Mutating a minibinder against a Granulicatella transposase

The target is a PD-(D/E)XK nuclease family transposase from Granulicatella.

Target sequence: MEKLINHTQSITHALAQKVFSNTEITAQFMSDILELPVHEVKLLNPFEVLDDNRASITTLVQLARGSEMLVEIQIVKEVNLNESYYLYLSNYFTKNEELFKAKKLNPAYFVNELLPFYTIYITPKQYFDDERMFHSFSLLGDSPNESLKVDFKGFDEPQNLVEMKFLELDKYHTEYTQDYSKVRWIELFTNNPFTQAPDPLLNQAQQIGKTLEERKA

Starting binder sequence: MDFFSSEKLLLILMKILFVYFVKKFGDKLSKDEMKQVREKFIKKFKKSDSTVEEFEEFVDFYLNN

The two are predicted to dock like this:
């Protein structure tokens, strides 16, 4: 009963593993959540269970204009914001180092080759004290001129060095004010009907979930 | 834990990344190359002269101890 208590049970590691191993679905997800013109996604690490609380996928993302960035998707049972910042900084260093070593360049160029590193957290539980399903955090107090932005190779403008996006699945409700291009992913991950007509990629992702449920039965 | 100002957090990140870099690559670089890296860190992350001064003091301490 608990596995099928209700149709709103949150994303599982099995669902996430299948959905995010499809680079076209992942590219659309990232385009919608990050609000960036994602062109192509390369999986750098397979879906990996990190501990009892977390699993992740790390990707190299190419934007429409050719610039690159690192994006990690984490499925977490519970958010701990302080722990998330610590792990984020650690991952920022290790993931950029891994990518840099593959280029076989002189280590003096490491700083030149750093990429932006964004993390998307998907959690079933409510963490932020409001009704919004999506939150975006960067490093900084809000000033139009004070965001932590630095120059990165391939970008015409400085980019946020750090950005964390949060999807809180248990906040889903049918009366939403946030952009449907984002809400439809909540609907998918919570096994709710799409409230607007999905495109083929969303239908494909939904079918993956239905197939997983049928195999459990 | 509260969020830090962008300048303070940037300085913390610069210091941590520099230490990480030295541990991973430091023995593979000449003194001239290390000087170049130090200048690249400053160029990439500079927000103010005080940030640069604090970073330089940190680097001098770290490399001499």

All structures and binding outcomes here are predictions from modelling, not measurements.

1. Problem: The starting binder is the first running best. Its K44, in helix 2, lies against target V111, L114 and F152 and hydrogen bonds to the backbone of D151. Is K44M predicted to weaken or strengthen association with the target? Solution: Weaken it, greatly. The mutant cannot be placed reliably on the target. Methionine is similarly long but lacks the amino group, so the hydrogen bond or the charge probably matters.

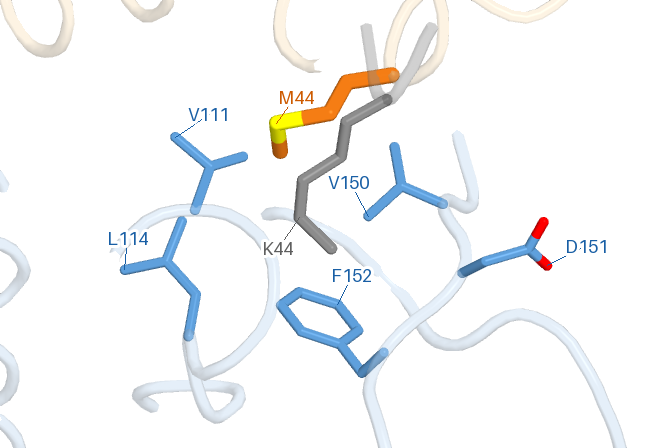
K44M beside target V111, L114, D151 and F152, with the old side chain gray, the new one orange and target residues blue. These views use one predicted model apiece and draw its polar contacts as dashes; the description keeps to bonds found in a majority of the models.

2. Problem: In binder helix 1, L9 touches target L139 and L10 touches target L148. Does L9S/L10V improve complementarity at the interface? Solution: Yes, predicted binding improves greatly, and this mutant becomes the running best. The binder shifts: S9 rests on target Y85 and forms a backbone hydrogen bond with it, while V10 only grazes target L139 and L148. Binder M1 and D2 reach target S136, and D2 forms a salt bridge with target R132. Binder I16 loses target F93, and binder Y20 loses target E97. Smaller side chains may let the helix settle differently, but neither mutation can be credited alone.

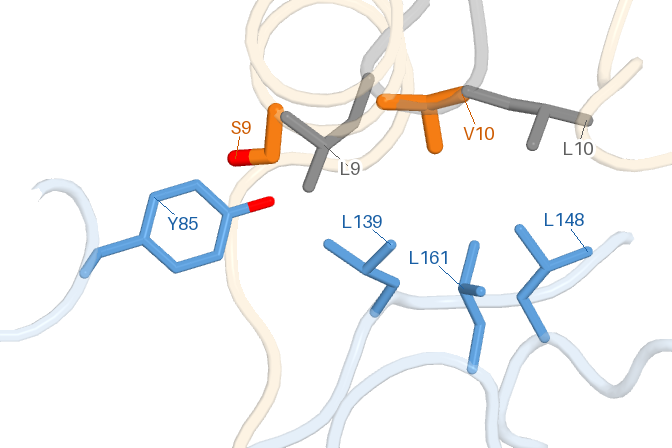
L9S/L10V with target Y85, L139, L148 and L161.

3. Problem: F3, in the binder's opening loop, now lies across target S138, L139, L140, N145, E146 and S147. What's the likely effect of F3W? Solution: Likely a loss in predicted binding, so F3 stays. W3 moves to target L81, N82 and Y85, and binder S9 stops resting on Y85. The larger ring may fit the earlier site poorly and compete with S9 at the new one.

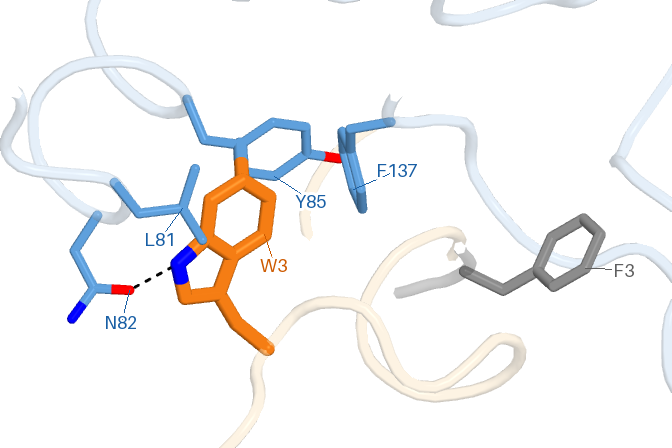
F3W with target L81, N82, Y85 and F137, the old binder overlaid on the new pose.

4. Problem: K40, in binder helix 2, touches target V111 and N112 and hydrogen bonds to N112 and the backbone of A108. What does K40I do to predicted affinity? Solution: Reduces it sharply. No dependable bound structure emerges. Isoleucine is shorter, and its side chain can make neither hydrogen bond, which probably explains the loss.

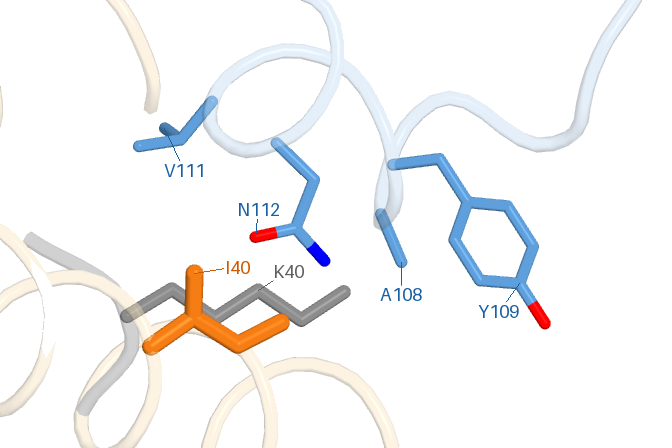
K40I with target A108, Y109, V111 and N112.

5. Problem: V37, in binder helix 2, sits against target A108. You need a binder at least as good as the running best. Does V37L clear that bar? Solution: No, it is predicted to fall far short. Its position on the target is uncertain. Both residues are hydrophobic, so shape is the likely issue: there may be no room for leucine's longer reach.

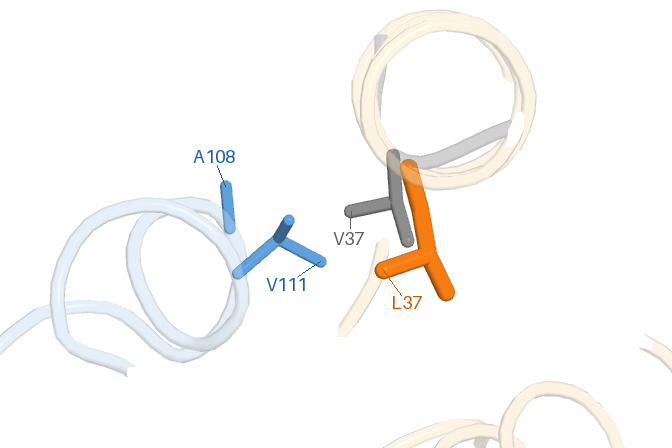
V37L overlaid on the earlier pose, with target A108 and V111.

6. Problem: Binder L13, in helix 1, contacts target L89 and L161. Binder E33, in helix 2, hydrogen bonds to target N106 and touches A108. Describe the change in predicted affinity resulting from L13G/E33N. Solution: It falls steeply, and modelling finds no convincing complex. Glycine removes a hydrophobic side chain and may loosen the helix, while asparagine may not reach target N106. Either could be responsible.

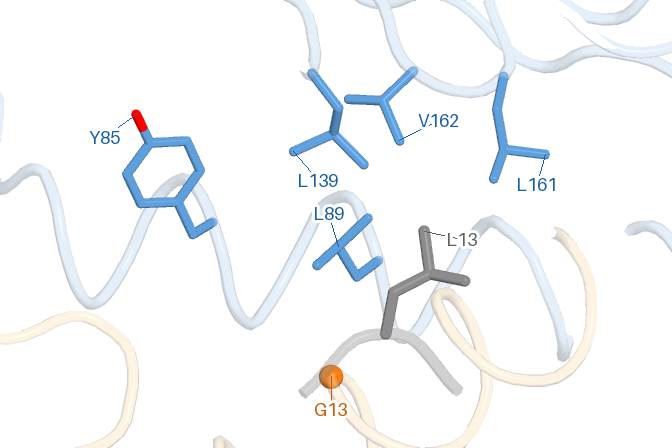
L13G with target Y85, L89, L139, L161 and V162.

7. Problem: Binder K24, in helix 1, touches target F93 and forms a salt bridge with E97, close to the like charge of target K101. Binder F45, in helix 2, meets target L161. Is K24R/F45I expected to weaken or strengthen association? Solution: Weaken it considerably, leaving no trustworthy contacts to inspect. Arginine keeps the charge but is bulkier, and isoleucine may not reach as far as the ring it replaces. Their effects cannot be separated.

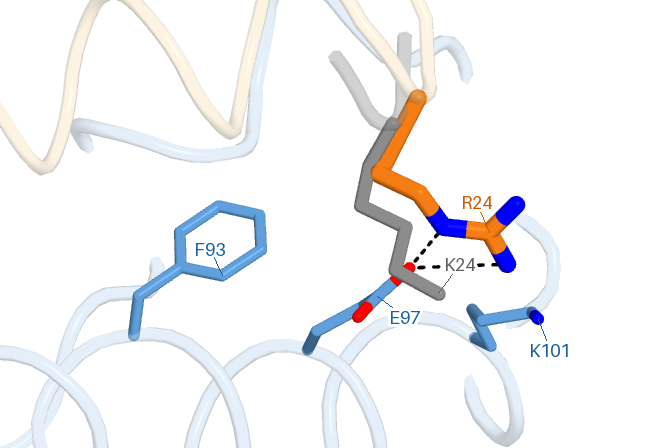
K24R with target F93, E97 and K101.

8. Problem: Binder F25, in helix 1, nestles among target F93, E97, F100, K101, P107 and F110, while binder V37 meets target A108. Does F25M/V37Y improve complementarity? Solution: No, predicted binding becomes much worse, and the binding mode is unresolved. Crowding by tyrosine would agree with the V37L result, but losing the well-surrounded F25 ring could also contribute.

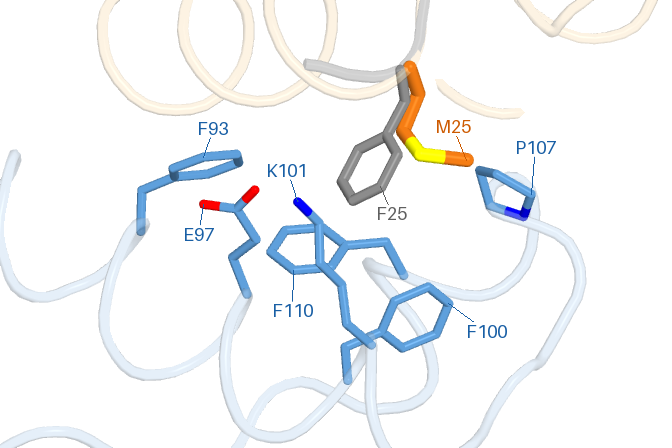
F25M overlaid on the earlier pose, with target F93, E97, F100, K101, P107 and F110.

9. Problem: In binder helix 1, Y20 touches target S90 and F93 and hydrogen bonds to S90. Its neighbour F21 rests on target P107 and F110. What's the likely effect of Y20N/F21P? Solution: A large predicted loss in binding, with no reliable placement. Two aromatic rings go at once, and proline tends to break helices, so both the interface and the fold may suffer.

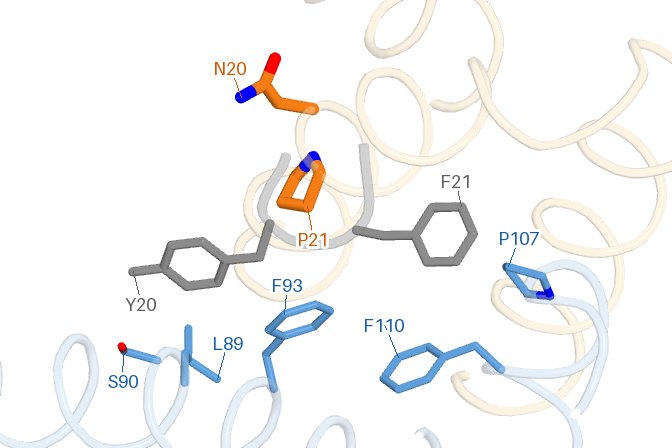
Y20N/F21P overlaid on the earlier pose, with target L89, S90, F93, P107 and F110.

10. Problem: Binder F3 lies on the target loop around L139, and binder F45 touches target L161 from helix 2. What does F3L/F45N do to predicted affinity? Solution: Reduces it greatly. The modelled complex is too uncertain to interpret. Leucine offers less surface than phenylalanine, and polar asparagine seems a poor partner for target L161, but neither mutation is tested alone.

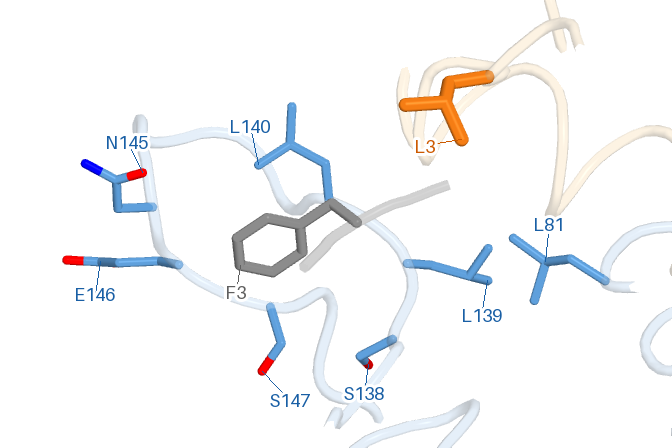
F3L overlaid on the earlier pose, with target L81, S138 to L140 and N145 to S147.

11. Problem: Binder L17, in helix 1, touches target F93, and binder V37, in helix 2, touches target A108. Is the L17M/V37A mutant at least as good as the running best? Solution: No, it is predicted to fall well short. M17 and A37 keep the same partners. Binder I16 trades target L89 for F93, binder Y20 gains a hydrogen bond to target E97, and binder K40 settles against target A108. Binder S9, however, loses its hydrogen bond and packing with target Y85. That may matter, but these mixed changes do not clearly explain so large a drop.

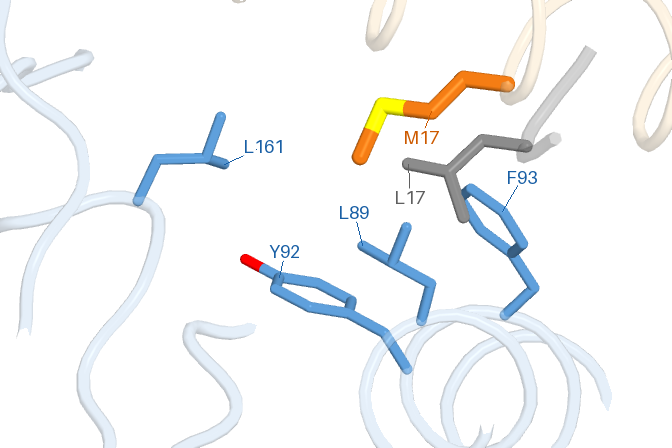
L17M with target L89, Y92, F93 and L161.

12. Problem: L13, in binder helix 1, lies against target L89 and L161. Describe the change in predicted affinity resulting from L13K. Solution: It falls sharply, and no credible bound arrangement appears. Burying a charge between two leucines is probably costly. Together with L13G/E33N, this suggests that position 13 needs a substantial hydrophobic side chain.

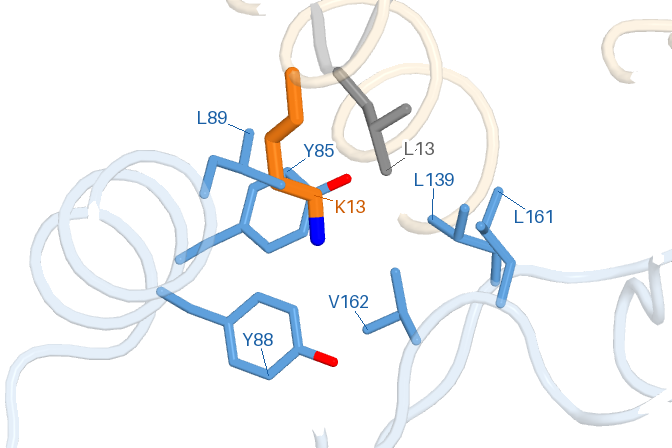
L13K overlaid on the earlier pose, with target Y85, Y88, L89, L139, L161 and V162.

13. Problem: Y20, in binder helix 1, contacts target S90 and F93, with a hydrogen bond to S90. Is Y20L predicted to weaken or strengthen association? Solution: Strengthen it, so Y20L joins L9S/L10V in the running best. L20 gives up the hydrogen bond but still touches target S90 and F93 and adds Y86. Elsewhere, binder F25 loses contact with target K101. A hydrophobic fit along this target helix appears to be worth more than the polar contact.

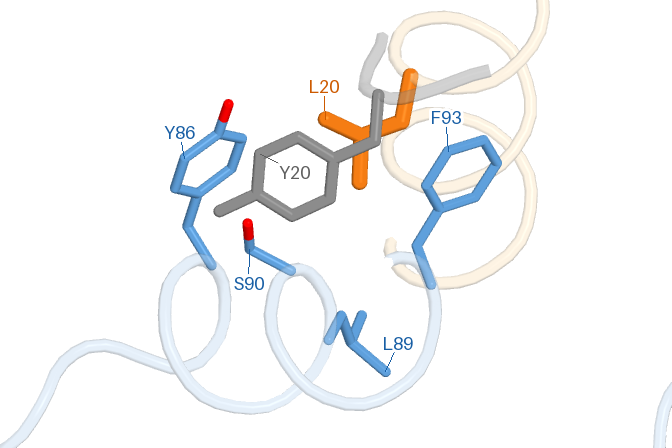
Y20L with target Y86, L89, S90 and F93.

14. Problem: Binder F21, in helix 1, rests on target P107 and F110, and binder F41, in helix 2, on target V111. Does F21L/F41Y improve complementarity? Solution: No, predicted binding worsens greatly, and the mutant has no well-defined place on the target. Leucine loses a flat ring suited to proline and phenylalanine, while tyrosine may bring a hydroxyl into nonpolar surroundings. Either or both could be at fault.

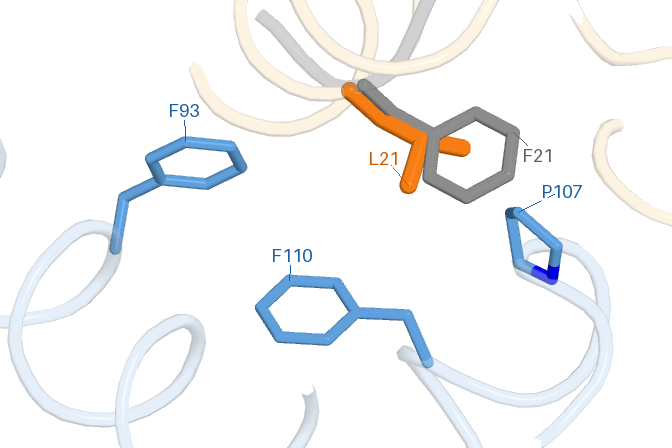
F21L with target F93, P107 and F110.

15. Problem: In the running best, loop residue F3 now touches target Y85, and helix 1 residue F25 touches target P107 and F110. What's the likely effect of F3I/F25K? Solution: A large loss in predicted binding. The new contacts cannot be assigned with confidence. Lysine would bring a charge to a hydrophobic patch, and isoleucine may cover target Y85 less well than a ring does, though the share of each is unknown.

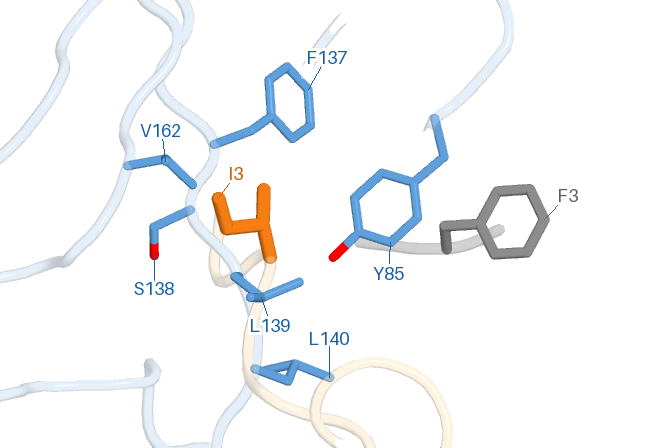
F3I overlaid on the earlier pose, with target Y85, F137 to L140 and V162.

The best design overall is L9S/L10V/Y20L. It is predicted to bind far better than the starting binder, and its interface is modelled with confidence.

Final binder sequence: MDFFSSEKSVLILMKILFVLFVKKFGDKLSKDEMKQVREKFIKKFKKSDSTVEEFEEFVDFYLNN

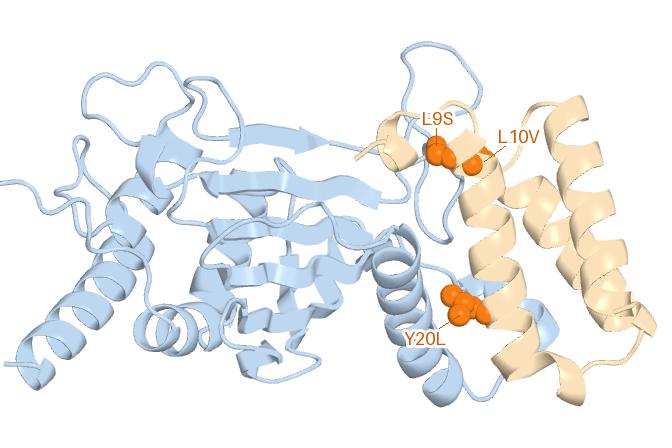
The whole final complex, with the target pale blue, the binder pale orange and the side chains of L9S/L10V/Y20L as orange spheres.

The predictions favor a largely hydrophobic face on binder helix 1. L13 meets target L89 and L161, while binder I16, L17 and L20 line the target helix from Y86 to F93, with leucine preferred to tyrosine at position 20. Binder F21 and F25 set rings against target P107 and F110, and binder K24 pairs with target E97, although these three are mutated only in combinations. Nearer the binder's N-terminus, serine and valine together beat two leucines at positions 9 and 10, and phenylalanine beats tryptophan at position 3.

On binder helix 2, the predictions favor a compact valine at position 37 against target A108, and lysines at 40 and 44 that lie along target V111 and hydrogen bond to the target backbone. Binder F41 and F45 supply hydrophobic contacts with target V111 and L161. The predictions argue against a positive charge at binder position 13, extra bulk at 37 and nonpolar replacements at 40 or 44. On the weaker evidence of paired mutations, they also discourage glycine or proline within helix 1 and replacing the interface phenylalanines.